Scientist: The target is a DUF2249 domain-containing protein from Pseudomonadota, possibly just one domain of it. Its sequence is: MNNSHPHILLDVRGLEAPEPLERVLDALAVLPLGQRLCMLIDREPHPLYGILDNNHFQYQVATLPDHRYQILIWHKD

The binder is a nanobody, numbered sequentially along its chain, and starts as: QVQLQESGGGLVQAGGSLRLSCAASGSTIDIVLSTWYRQAPGKQREWVATMTSGGIKQYASSVEGRFTLSRDNAKNTVYLQMNSLKPEDTAVYYCNLKSLTRGYWGQGTQVTVSS

Where does it sit?

Colleague: On a mostly helical surface. The target offers nonpolar L21, L25, P47 and I51, acidic E22 and D26, polar N54 and N55, and A17 and P18 in a loop. Every structure and change in binding here is computed, not measured. Each mutant is compared with the parent sequence, the best so far, which changes only when a mutant beats it.

Scientist: What does S53A/L100Y do to affinity?

Colleague: It reduces predicted affinity. In the parent sequence, S53 in CDR2 grazes the target's I51, and L100 in CDR3 rests against its N55. The mutant has no reliable pose, and either substitution could be responsible.

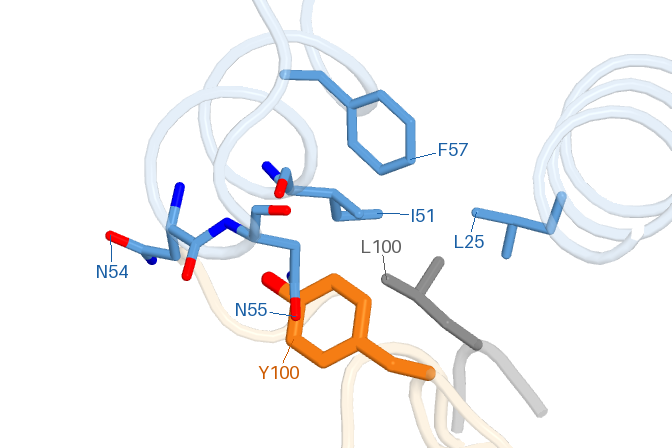
L100Y laid onto the earlier pose near target L25, I51, N54, N55 and F57, with the old side chain gray, the new one orange and target residues blue. Throughout, dashed lines are the polar contacts of just the one model drawn; some don't hold up in repeat predictions, and the text doesn't count them.

Scientist: Is T50V a gain-of-affinity substitution?

Colleague: No, predicted affinity is about the same. Replacing a hydroxyl with a methyl turns this CDR2 residue's glancing contact with the target's P18 into packing, without evident benefit. T50 stays.

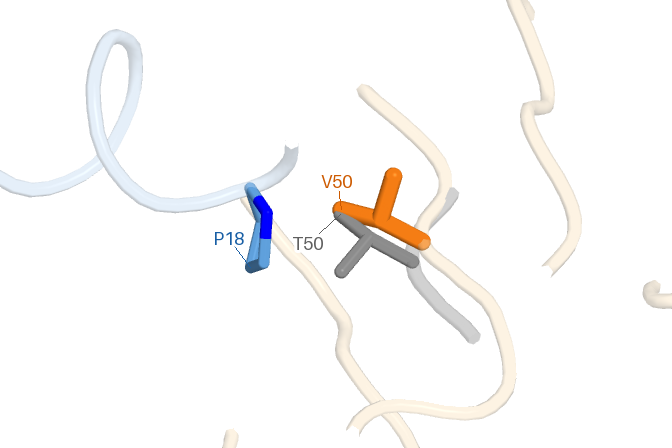
T50V beside target P18.

Scientist: How does T52Q affect recognition of the target?

Colleague: Predicted recognition suffers. T52 in CDR2 nestles against the target's P47 and I51. Glutamine gives no dependable pose, perhaps because a longer side chain fits that nonpolar spot poorly.

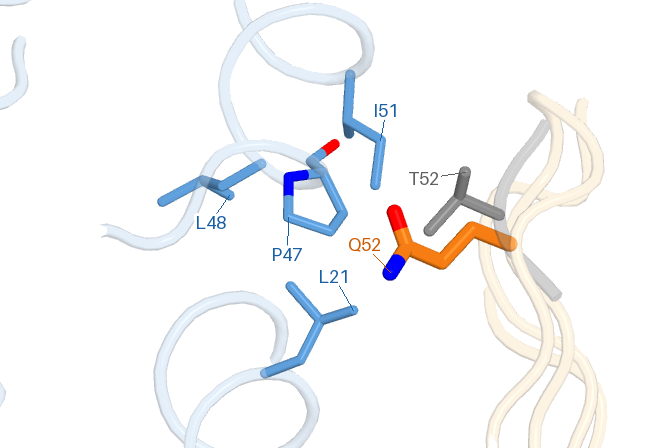
T52Q among target L21, P47, L48 and I51.

Scientist: What happens to affinity with T50R/L100Q?

Colleague: It is predicted to fall. A long cation replaces the threonine near the target's P18, and an amide replaces the leucine against its N55. The pose becomes uncertain, and the two effects can't be separated.

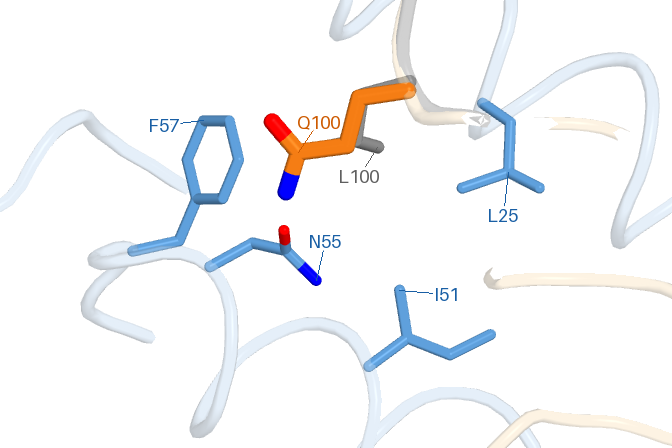
L100Q laid onto the earlier pose near target L25, I51, N55 and F57.

Scientist: Does V32K/T50K/L100A gain affinity?

Colleague: No, it loses predicted affinity. V32 in CDR1 lies against the target's L25 and I51, where a charge could be costly. Another charge arrives near its P18, and alanine has less reach toward its N55. With no trustworthy pose, all remain suspects.

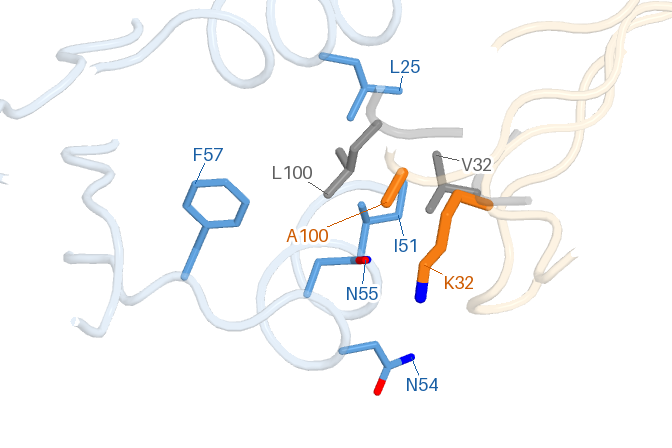
V32K and L100A laid onto the earlier pose near target L25, I51, N54, N55 and F57.

Scientist: What is the effect of S53P on recognition?

Colleague: Recognition worsens in the model, and the pose is unresolved. Serine's faint contact with the target's I51 hardly explains that. Proline restricts the backbone and removes its amide hydrogen, so it may distort CDR2.

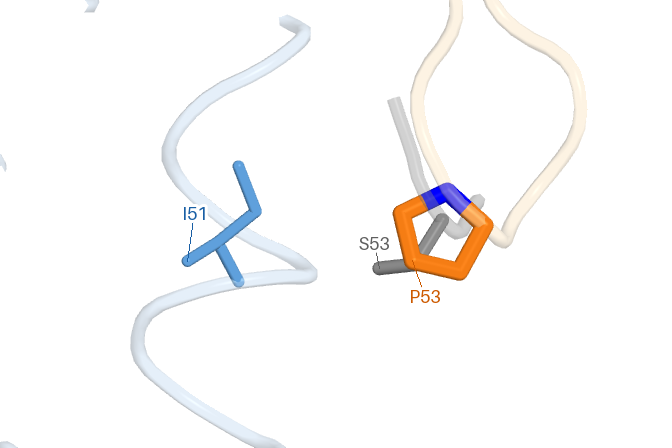
S53P beside target I51.

Scientist: And what does T50P do to affinity?

Colleague: It lowers predicted affinity, leaving no clear pose. T50 only brushes the target's P18, and valine is tolerated here, so I suspect a backbone problem.

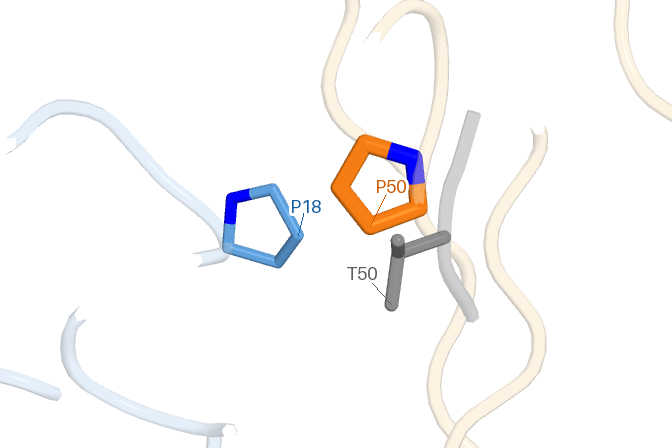
T50P beside target P18.

Scientist: Is Q58E/K98R a gain-of-affinity pair?

Colleague: Yes, predicted affinity improves greatly, and this becomes the parent sequence. In CDR3, R98 keeps lysine's salt bridge to the target's D26 and adds packing on its L25, while binder V32 loses that L25 contact. In CDR2, E58 still skims the target's A17 and P47 but leaves L21. Arginine's broad, charged tip may suit an acid next to a leucine, though the pair shares the credit.

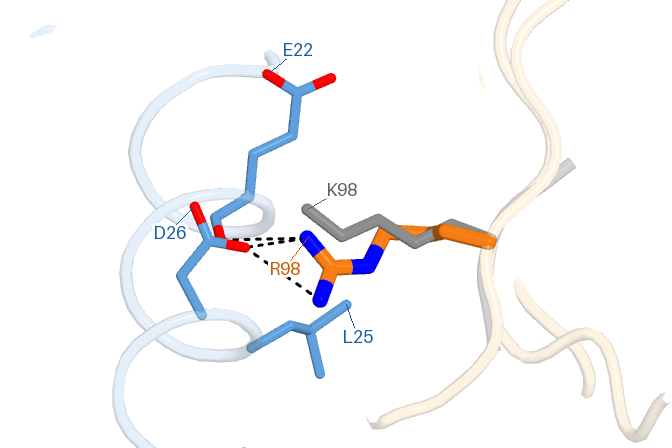
K98R near target E22, L25 and D26.

Scientist: How well does L33D/L100F recognise the target?

Colleague: Much less well, by prediction. F100 extends leucine's contacts with the target's N55 and F57 to L25, L28 and A29. But in CDR1, D33 only grazes the target's L21 and L25, where leucine packs. Either a carboxylate beside nonpolar residues or the ring's bulk could hurt. Wider contact doesn't guarantee a better design.

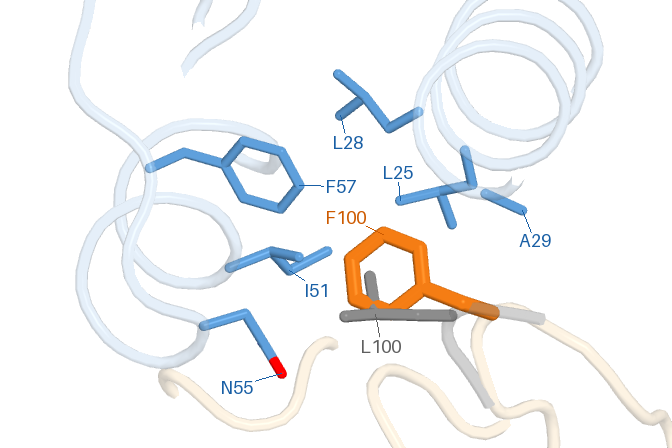
L100F among target L25, L28, A29, I51, N55 and F57.

Scientist: What does L100Y alone do to affinity?

Colleague: It cuts predicted affinity sharply. Leucine sits against the target's N55 and F57, whereas tyrosine yields no credible pose. Its large ring and hydroxyl may be hard to accommodate there.

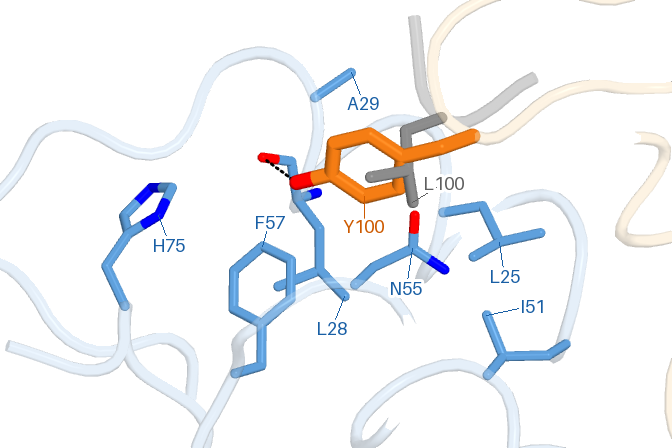
L100Y near target L25, L28, A29, I51, N55, F57 and H75.

Scientist: Does L33V/G54D/I56V improve affinity?

Colleague: Yes, predicted affinity rises, making this the parent sequence. V33 keeps the target's L21 but gives up L25. In CDR2, D54 packs against the target's G50, where glycine has no lasting contact, and V56 holds its P47 as isoleucine does. No substitution can be singled out.

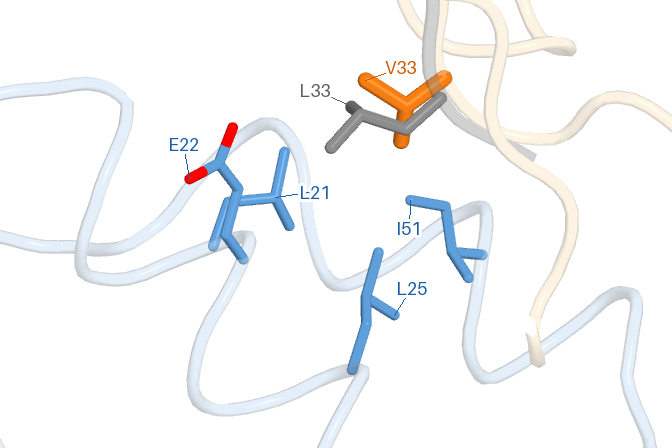
L33V near target L21, E22, L25 and I51.

Scientist: How does V33L/R98K affect recognition?

Colleague: Predicted recognition suffers. Binder L33 and V32 both regain the target's L25, and K98 matches arginine's contacts with its L25 and D26. The contacts don't explain the decline, but it favors keeping V33 and R98 together.

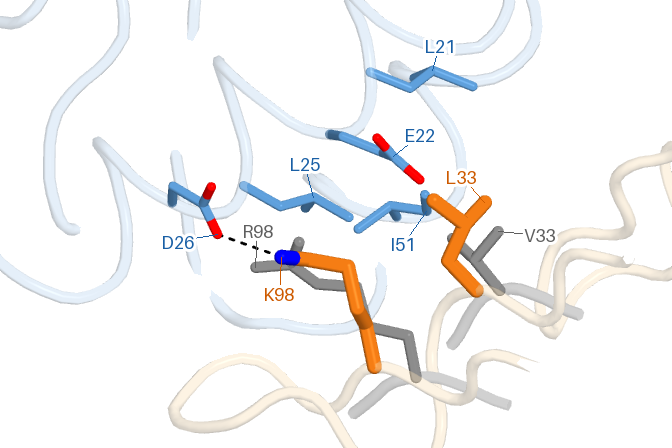
R98K and V33L near target L21, E22, L25, D26 and I51.

Scientist: What does R98Y do to affinity?

Colleague: Predicted affinity drops steeply, with no settled pose. Tyrosine could in principle cover the target's L25, but it cannot replace arginine's salt bridge to D26, which may be the problem.

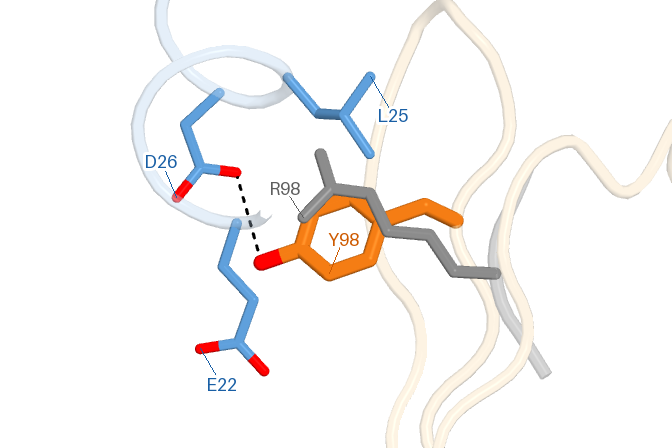
R98Y near target E22, L25 and D26.

Scientist: Is R98M a gain-of-affinity substitution?

Colleague: No, the predicted loss is large, and again the pose is uncertain. Methionine is long and flexible like arginine, but neutral. That suggests nonpolar contact with the target's L25 is not enough without a charge for D26.

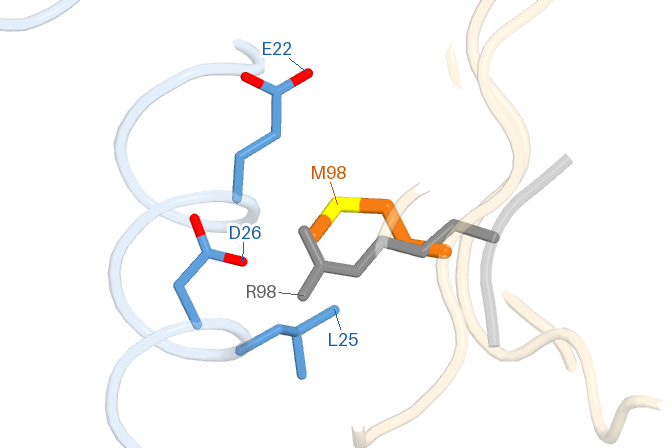
R98M near target E22, L25 and D26.

Scientist: What does D30E/T52L/T101S mean for recognition?

Colleague: It is far poorer in the model, with no convincing pose. D30 in CDR1 has no stable target contact, and T101 in CDR3 just reaches the target's A29. Crowding its P47 and I51 with leucine would fit the T52Q result, but this mutant doesn't isolate that.

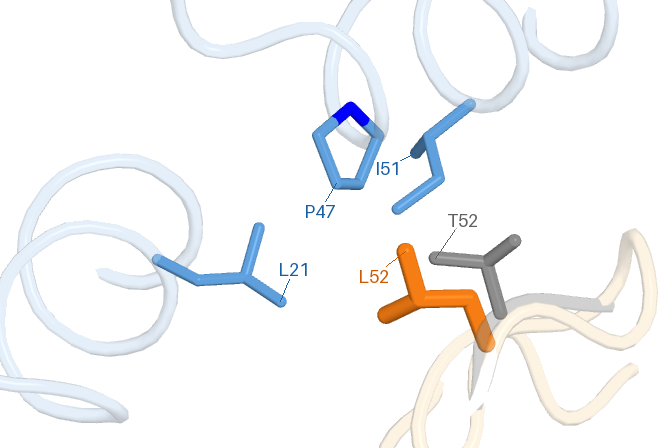
T52L near target L21, P47 and I51.

Scientist: Where does D30L/D54G/V56A take affinity?

Colleague: Down, by prediction. Binder position 30 still makes no steady contact. G54 loses the packing on the target's G50 and only skims N54, while A56 still meets its P47 with less side chain. Thinner CDR2 packing is a plausible cause.

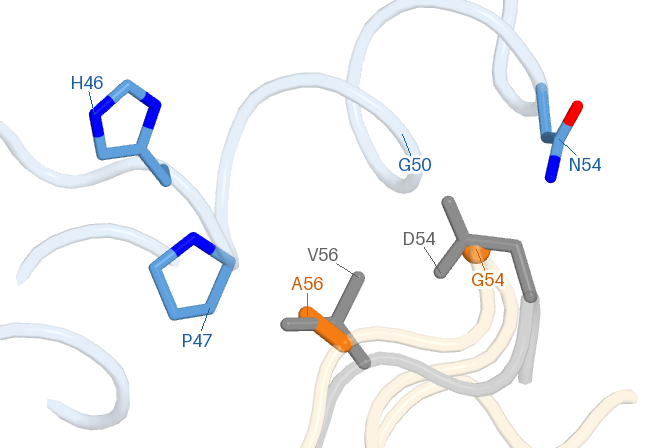
V56A and D54G near target H46, P47, G50 and N54.

Scientist: Does G103H gain affinity?

Colleague: Yes, predicted affinity improves substantially, and this becomes the parent sequence. Glycine at this CDR3 position has no steady contact, and histidine only lightly touches the target's E22 and D26. However, binder R98 now forms a salt bridge with E22 as well as D26. Meanwhile framework Y37 loses its hydrogen bond to E22, and V33 its packing on the target's L21. I infer that histidine helps indirectly, by settling arginine between the acids.

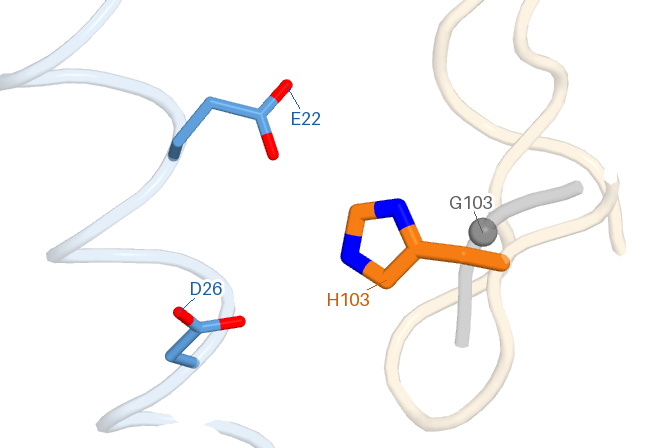
G103H near target E22 and D26.

Scientist: How does V33A/T35I/R98S affect recognition?

Colleague: Predicted recognition suffers badly, and no reliable pose remains. In the parent sequence, V33 and T35 in CDR1 touch the target only lightly, both near E22. R98 bridges the target's E22 and D26, hydrogen-bonds to the E22 backbone and lies against L25. Short, neutral serine is the likeliest cause, though the other substitutions may contribute.

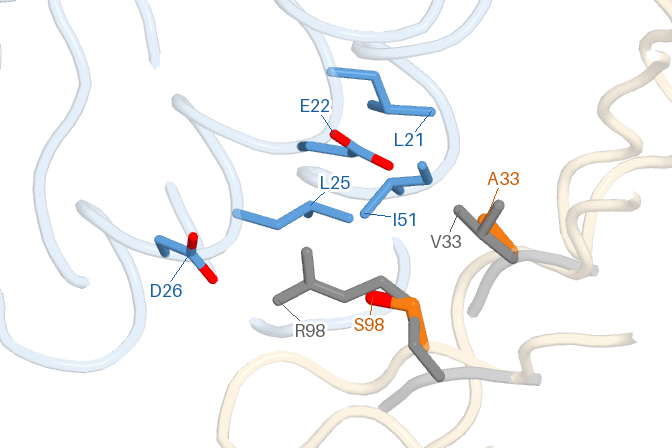
R98S and V33A near target L21, E22, L25, D26 and I51.

Scientist: What does D54E do to affinity?

Colleague: It leaves predicted affinity essentially alone. Aspartate here only brushes the target's G50 and N54. The longer glutamate packs on G50 and hydrogen-bonds to N54, but with no clear benefit, so D54 stays.

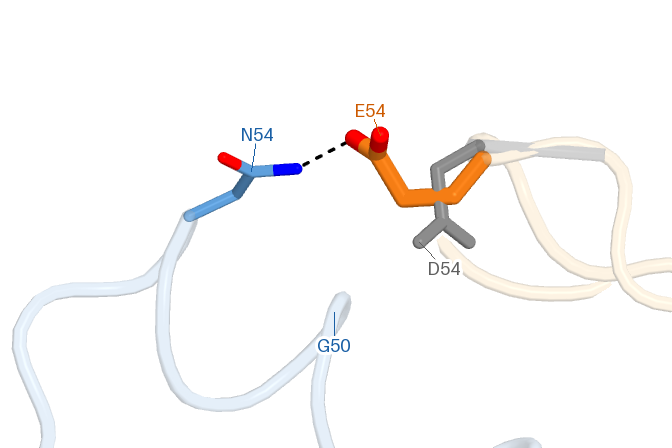
D54E near target G50 and N54.

Scientist: Which design is best overall?

Colleague: The one carrying L33V/G54D/I56V/Q58E/K98R/G103H. It has a confidently modelled interface and is predicted to bind far better than the start. Its sequence is: QVQLQESGGGLVQAGGSLRLSCAASGSTIDIVVSTWYRQAPGKQREWVATMTSDGVKEYASSVEGRFTLSRDNAKNTVYLQMNSLKPEDTAVYYCNLRSLTRHYWGQGTQVTVSS

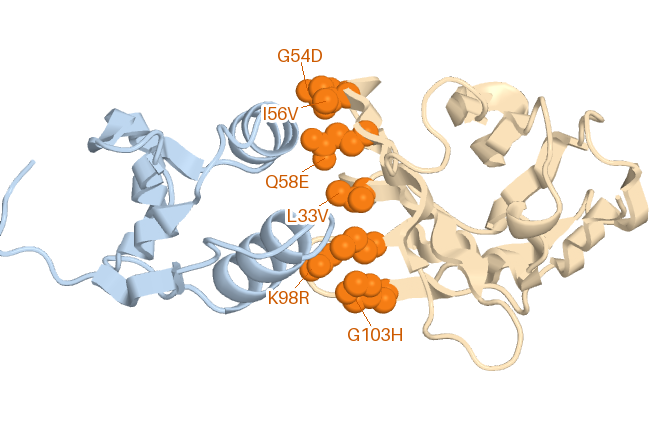
The final complex, with the target pale blue, the binder pale orange and side chains that differ from the start as orange spheres.

Scientist: So what does this target want from a binder?

Colleague: The predictions favor a positive charge at binder position 98, with arginine spanning the target's E22 and D26 and resting on L25, and histidine nearby at 103. They favor modest, mostly nonpolar side chains around the target's P47 and I51: binder V32 on I51, T52 on both, and V56 on P47, joined by E58. Framework W47, never varied, covers the target's A17 and P18, and binder L100 suits its N55 and F57. Valine at binder 33 and aspartate at 54 arrive as part of a favorable group, and glutamate does about as well at 54.

They disfavor neutral residues at binder 98, tyrosine at 100, glutamine at 52 and proline at 50 or 53. With less certainty, since these come in combinations, they also argue against leucine at 52 and charges at 32, 33 or 50.